# Designing a minibinder against a GrpB family protein

The target is a GrpB family protein from an unclassified Rhizobacter.

Target sequence: MPDTVDLVDYDARWPALFKAEQQAIRAALGPEIEACIVHIGSTAVPGLPAKPIIDILLIAPVTAQWPSFIEPLEGLGYAFWPDNPRRDRMFFVKGMPPYGSGRTHHVHVRVPADAQAELRFRDQLRAHPELAAQYVDVKRALAARYRDDREAYTEGKSRFIRELLAAACVDGA

Starting binder sequence: VRRRRRRRRNLSRIDRFFEYRYRAHPDAFEAWREEHNMSEEEFFEYWRELLERDGLFDDYYDDFDDF

All structures and binding outcomes here are computed predictions, and none has been tested by experiment.

## The binder's C-terminal loop and helices 2 and 3

What happens when the binder's loop takes two changes, Tyr60 to Asn and Asp63 to Ser?

Result: Predicted binding is stronger, and this design becomes the parent sequence, the best so far and the basis for further changes. Asn60 gives up the tyrosine's contacts around the target's Trp81 and Phe91. Position 63 trades salt bridges with the target's Arg86, Arg89 and Arg110 for contact with His108 and a hydrogen bond to Glu118. Small polar residues may fit better here, though neither change is tested alone.

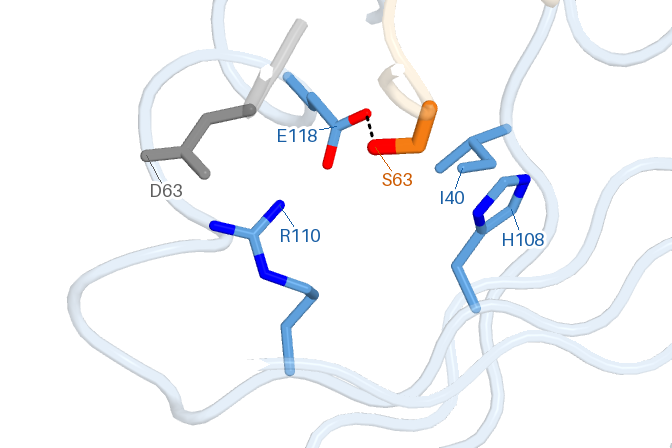
Asp63 to Ser near the target's His108, Arg110 and Glu118, with the old binder overlaid on the new pose, the old side chain gray, the new orange and target residues blue. These views use one predicted model apiece and draw its polar contacts as dashes; only those that persist from model to model count as bonds in the text.

How does the binder respond to Glu52 to Pro in helix 3, with Asp65 to Ser in the loop?

Result: The predicted loss is large, so the parent sequence stays. The pose shifts, and backbone hydrogen bonds from position 52 to the target's Arg150 and from position 65 to its Lys157 disappear. Pro52 lies against the target's Phe91, Arg103 and His106, but proline lacks a backbone NH and may distort the helix.

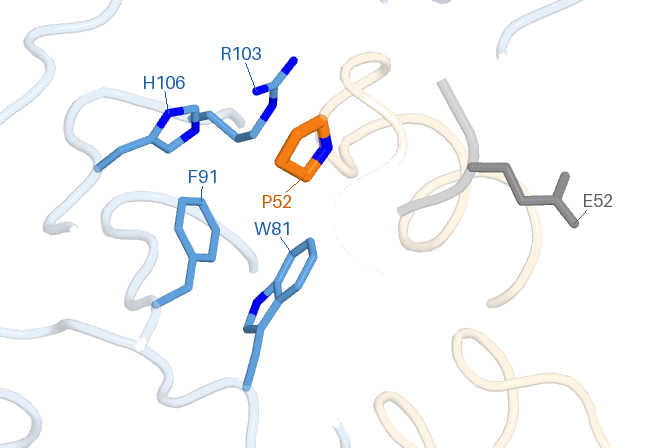
Glu52 to Pro near the target's Phe91, Arg103 and His106, with the old binder overlaid on the new pose.

What does Phe29 to Ala do in helix 2?

Result: It is predicted to be deleterious and is dropped. The phenylalanine rests against the target's Pro97 and Pro98, whereas alanine only grazes Pro98. Aromatic rings stack well on proline, and a methyl group probably covers too little.

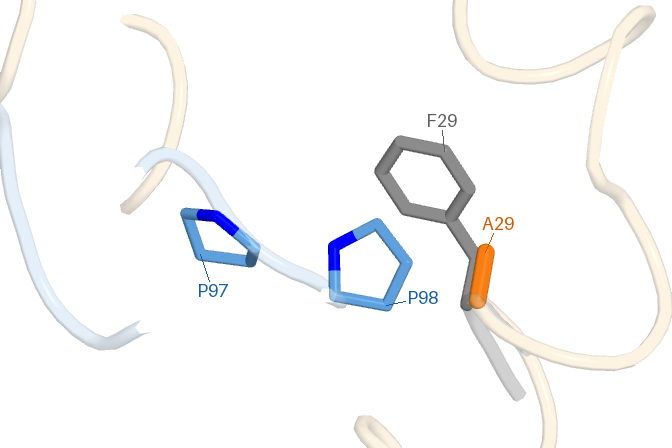
Phe29 to Ala beside the target's Pro97 and Pro98.

What follows from Glu49 to Leu in helix 3 and Leu56 to Gly in the loop?

Result: Predicted binding is weaker, and neither is kept. Position 49 makes no lasting target contact either way, while Gly56 loses the leucine's hold on the target's Phe91 and Arg103. Lost nonpolar packing and a looser backbone are plausible causes.

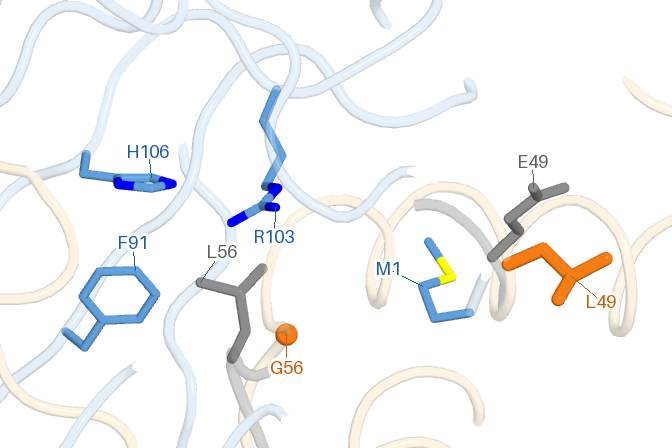
Leu56 to Gly and Glu49 to Leu, with the target's Met1, Phe91, Arg103 and His106.

How do Glu49 to Phe and the loop change Phe57 to Trp fare together?

Result: The model finds this design much less likely to bind, and it is set aside. Phe49 merely brushes the target's Pro2, and Trp57 meets its Trp81 as the phenylalanine does. Further along, the binder's Asp62 loses a salt bridge with the target's Arg89. The larger ring may displace the loop, but the contacts give no clear explanation.

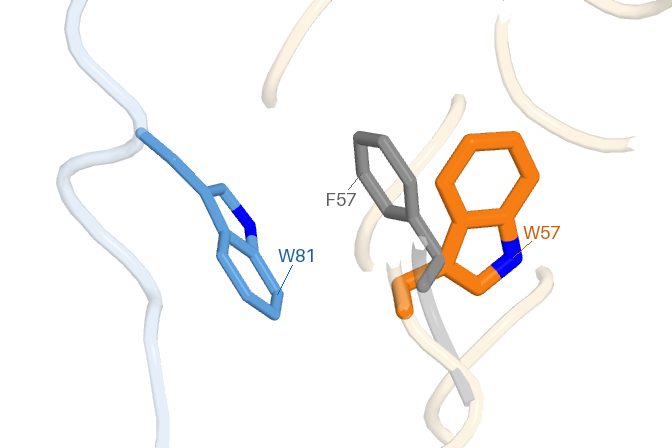
Phe57 to Trp beside the target's Trp81.

What is the effect of Asp54 to Ser in helix 3?

Result: It is predicted to be beneficial and enters the parent sequence. Serine still touches the target's Arg103, without the aspartate's salt bridge. Elsewhere, the binder's Tyr20 gains a hydrogen bond to the target's Glu74. The salt bridge appears dispensable, though the source of the gain is unclear.

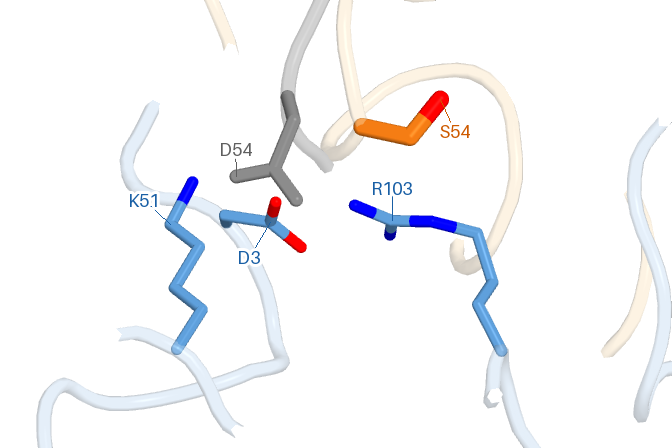
Asp54 to Ser with the target's Asp3, Lys51 and Arg103.

What if the loop receives Phe64 to Leu together with Asp65 to Ser?

Result: The pair brings a predicted gain and is carried forward. Leu64 keeps contact with the target's Ala117, Glu118 and Ile161 but lets go of Phe121, and Ser65 preserves the backbone hydrogen bond to Lys157. The binder's Asn60 now engages the target's Glu151 and Thr154, so the loop may sit more comfortably. Serine's acceptance here also points to Pro52 as the likelier cause of the earlier loss.

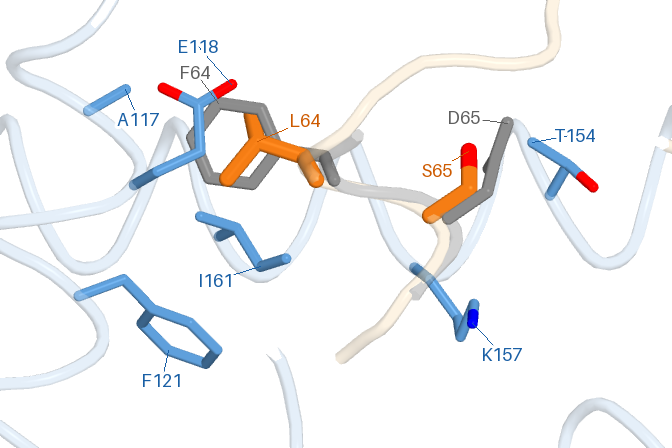
Phe64 to Leu and Asp65 to Ser near the target's Ala117, Glu118, Phe121, Lys157 and Ile161.

## Helix 1 and its neighbors

What comes of Asn10 to Arg in helix 1?

Result: The change is predicted to be neutral and is not adopted. Asparagine only skims the target's Arg150, and arginine puts a like charge near it. Any repulsion may be offset by the binder's Asp58 and Asp59 making new contacts with the target's Glu151.

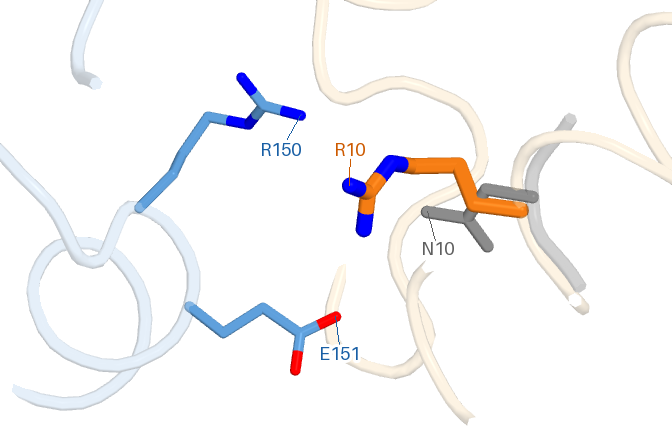
Asn10 to Arg near the target's Arg150 and Glu151.

How does the same helix take Arg21 to Asn with Ala24 to Arg?

Result: By the model, this design is more likely to bind, and it becomes the parent sequence. Asn21 stays against the target's Ala79 and adds a hydrogen bond to the Phe80 backbone. Arg24 forms a salt bridge with the target's Glu74, where alanine has no lasting contact, and the binder's His25 also bonds to Glu74. Both changes supply suitable polar partners, so either could contribute.

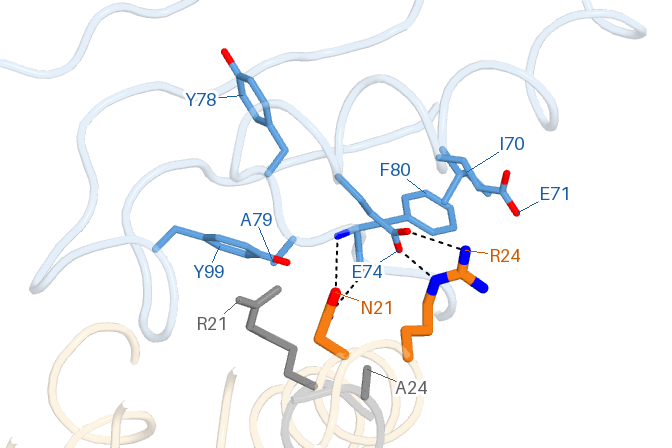
Arg21 to Asn and Ala24 to Arg near the target's Glu74, Ala79 and Phe80.

What about Asp15 to Arg, also in helix 1?

Result: Predicted binding is stronger, and Arg15 joins the parent sequence. Neither residue holds a contact with the target, so the interface does not explain the gain. Arginine's greater helix propensity is one possibility.

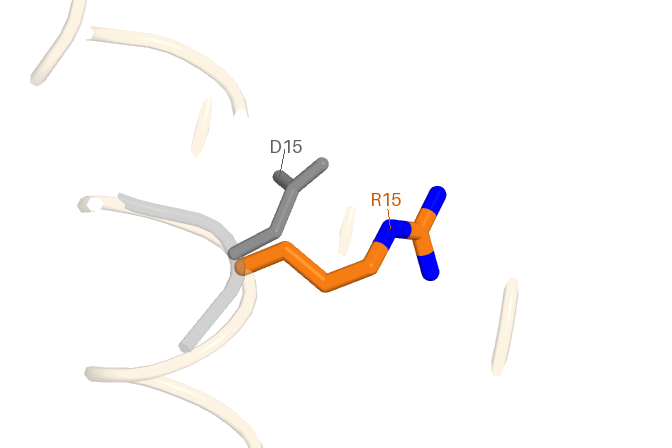
Asp15 to Arg, with no target residue close enough to draw.

Where does Phe17 to Met in helix 1 lead when paired with Leu64 to Ile in the loop?

Result: A predicted loss follows, and the pair is discarded. Met17 keeps the target's Ala79, Phe80 and Trp81 but exchanges Val93 for Pro82. Ile64 retains the leucine's partners and adds a backbone hydrogen bond to the target's Glu118. A flexible methionine may fill its site less well than a flat ring, although isoleucine could share responsibility.

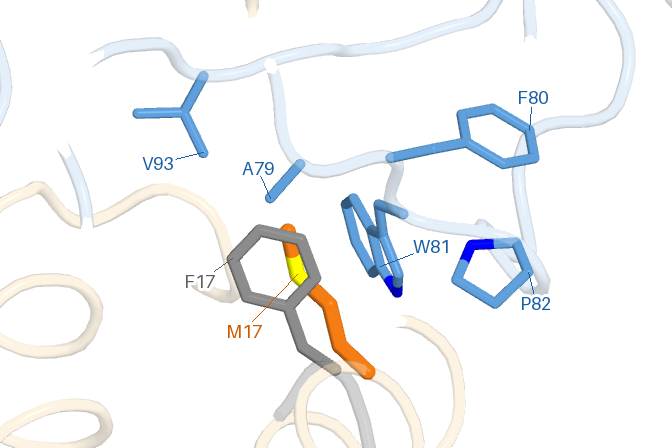
Phe17 to Met with the target's Ala79, Phe80, Trp81, Pro82 and Val93.

And if Phe17 to Val accompanies Trp47 to Leu in helix 3?

Result: This design is predicted to be strongly deleterious and is not kept. Val17 reaches only the target's Trp81, losing Ala79, Phe80 and Val93. Leu47 touches the target's Pro97 but lacks the tryptophan's hydrogen bond to that backbone and its contact with Met96. Shrinking both aromatics probably leaves this hydrophobic surface poorly covered.

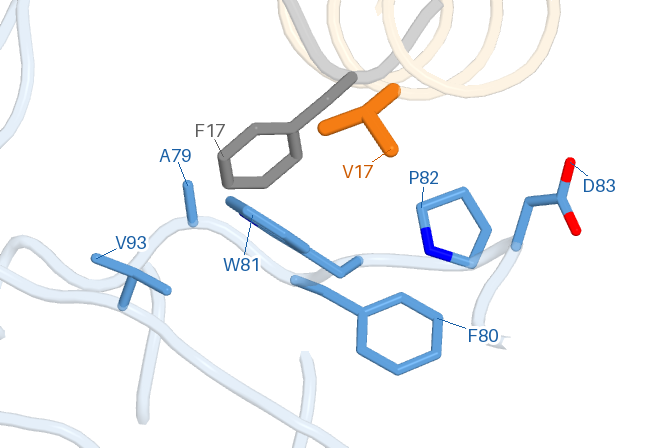
Phe17 to Val near the target's Ala79, Phe80, Trp81 and Val93.

## Helix 3 and the C-terminal loop

What does the model make of Tyr46 to Asn in helix 3?

Result: Predicted binding is about the same, and the parent sequence stands. Asparagine loses the tyrosine's contact with the target's Pro97, while the binder's Phe43 picks up Pro98. Neighboring aromatics may cover these prolines well enough.

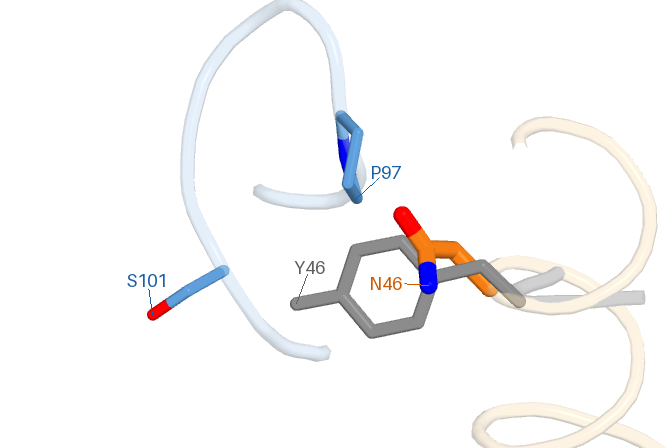
Tyr46 to Asn near the target's Pro97 and Ser101.

How does Ser63 to Arg affect the loop?

Result: It gives a predicted loss, so serine stays. Arginine forms a salt bridge with the target's Glu118 and bonds to the Asp114 backbone, but loses His108 and approaches Arg89 and Arg110. Repulsion and bulk probably outweigh the new bonds in this site of mixed charge.

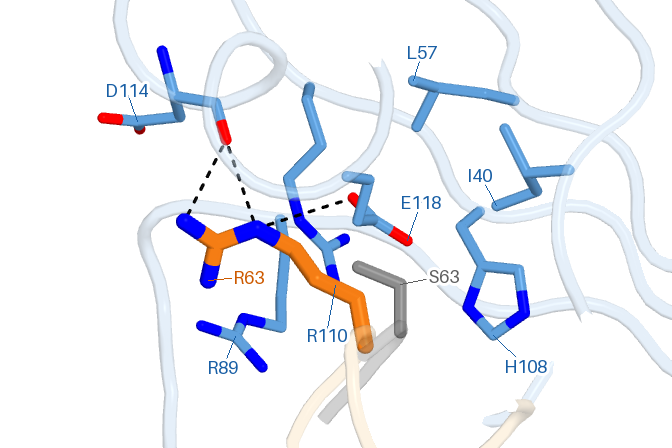
Ser63 to Arg among the target's Arg89, His108, Arg110, Asp114 and Glu118.

What happens with Asn60 to His and, at the binder's C-terminus, Phe67 to Gln?

Result: Predicted binding is far weaker, and both are rejected. His60 touches the target's Glu155 in place of Glu151 and Thr154. Gln67 hydrogen bonds to the target's Glu118 but loses the phenylalanine's contacts with Ile40, Arg122 and Tyr135. A polar amide likely fills this pocket poorly, though the cost cannot be divided between the changes.

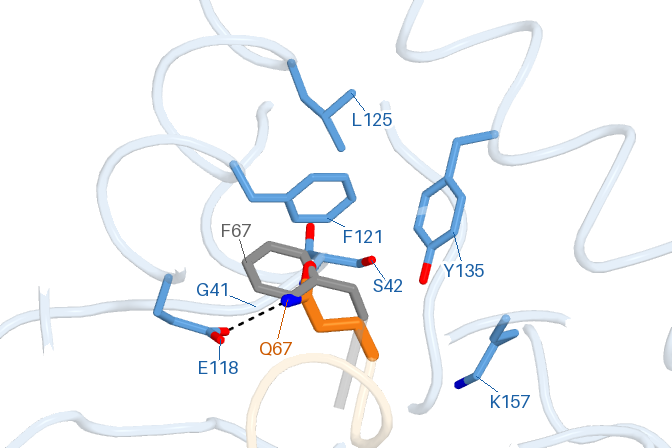
Phe67 to Gln near the target's Gly41, Glu118, Phe121 and Tyr135.

What does Arg53 to Asp do in helix 3?

Result: The charge reversal is predicted to be neutral and is left out. Arginine lies along the target's Met1, Pro2 and Asp3, while aspartate reaches only Met1. Chain ends are often mobile, so these contacts may contribute little.

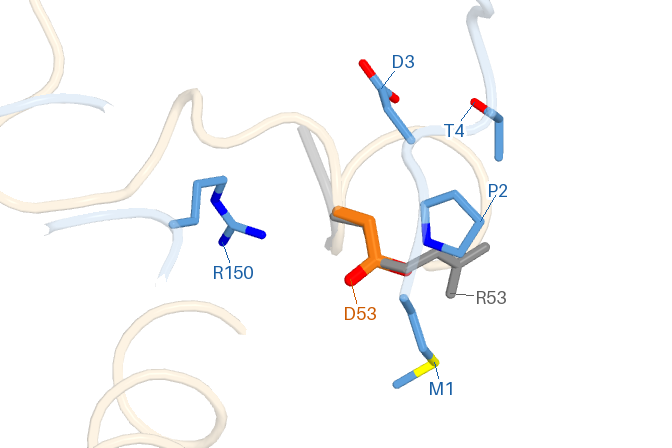
Arg53 to Asp near the target's Met1, Pro2 and Asp3.

How does the loop fare with Asp59 to Phe and Ser65 to Glu?

Result: The design is less likely to bind, by the model, and the parent sequence remains. Phe59 reaches the target's Trp81, unlike the lightly engaged aspartate. Glu65 gains a salt bridge with the target's Arg86 but loses the backbone bond to Lys157. The binder's Arg13 also leaves the target's Trp81 and Pro85, suggesting that the new contacts displace more useful ones.

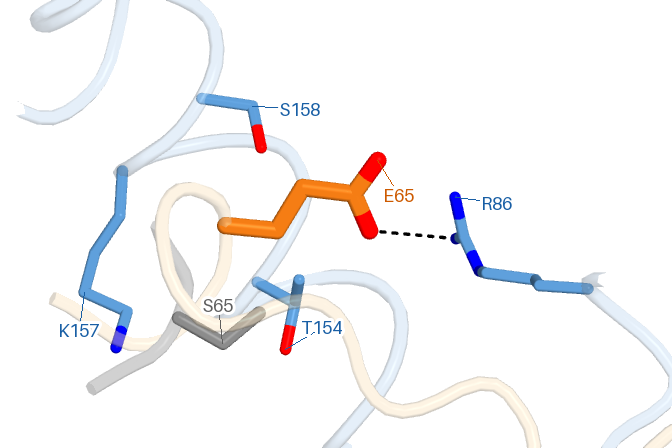
Ser65 to Glu with the target's Arg86, Thr154, Lys157 and Ser158.

What follows from Asn21 to Asp in helix 1 and Tyr61 to Phe in the loop?

Result: There is a large predicted loss, and neither is retained. Asp21 loses the bond to the target's Phe80 backbone and brings negative charge near Glu74. Phe61 keeps its backbone bond to the target's Arg86 but loses Phe91 and His108, including the hydrogen bond to the latter. Each change removes a side-chain hydrogen bond donor, and either may matter.

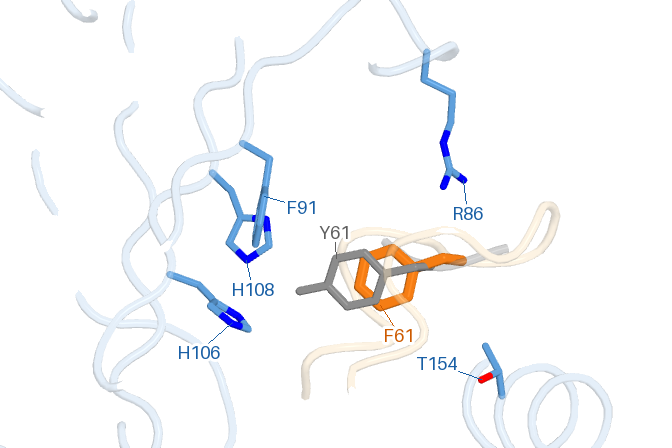
Tyr61 to Phe near the target's Arg86, Phe91 and His108.

## What this target wants from a binder

The best design is the parent sequence completed by Asp15 to Arg. It also carries Asn21, Arg24, Ser54, Asn60, Ser63, Leu64 and Ser65, and its predicted binding is far stronger than at the start, with a confidently modelled interface.

Final binder sequence: VRRRRRRRRNLSRIRRFFEYNYRRHPDAFEAWREEHNMSEEEFFEYWRELLERSGLFDDNYDSLSDF

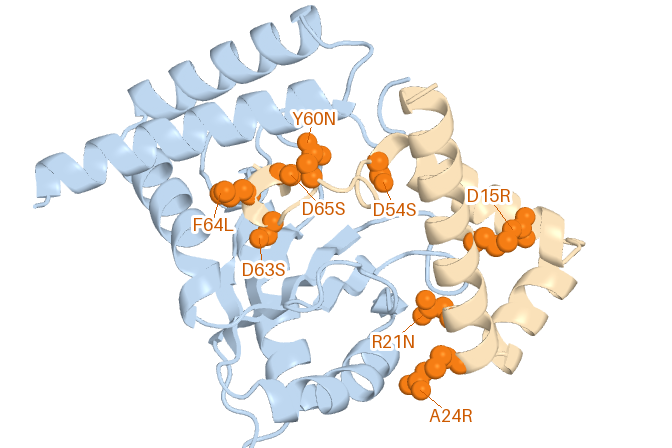
The final complex, with the target pale blue, the binder pale orange and side chains that differ from the start as orange spheres.

The predictions favor large hydrophobic residues at the binder's main anchors: Phe17 against the target's Ala79, Trp81 and Val93; Phe29 and Trp47 along its Met96 to Pro98 stretch; Leu56 against its Phe91; and Phe67 between its Ile40, Phe121 and Tyr135. Leucine suffices at binder position 64. Of these positions, only 29 is tested alone.

Around the anchors, the predictions favor well-matched polar groups: the binder's Asn21 for the target's Phe80 backbone, Arg24 for its Glu74, Asn60 for its Glu151 backbone, Tyr61 for its His108 and a small, neutral Ser63 for its Glu118. Ser54 and Arg15 are also favored, for less obvious reasons, while binder positions 10, 46 and 53 tolerate the changes tried.

The predictions argue against shrinking the ring at binder position 29 and, from paired changes, against trimming those at 17, 47 and 67 or placing proline at 52, glycine at 56 or aspartate at 21. They also disfavor arginine at 63, where a new salt bridge comes with like charges close by.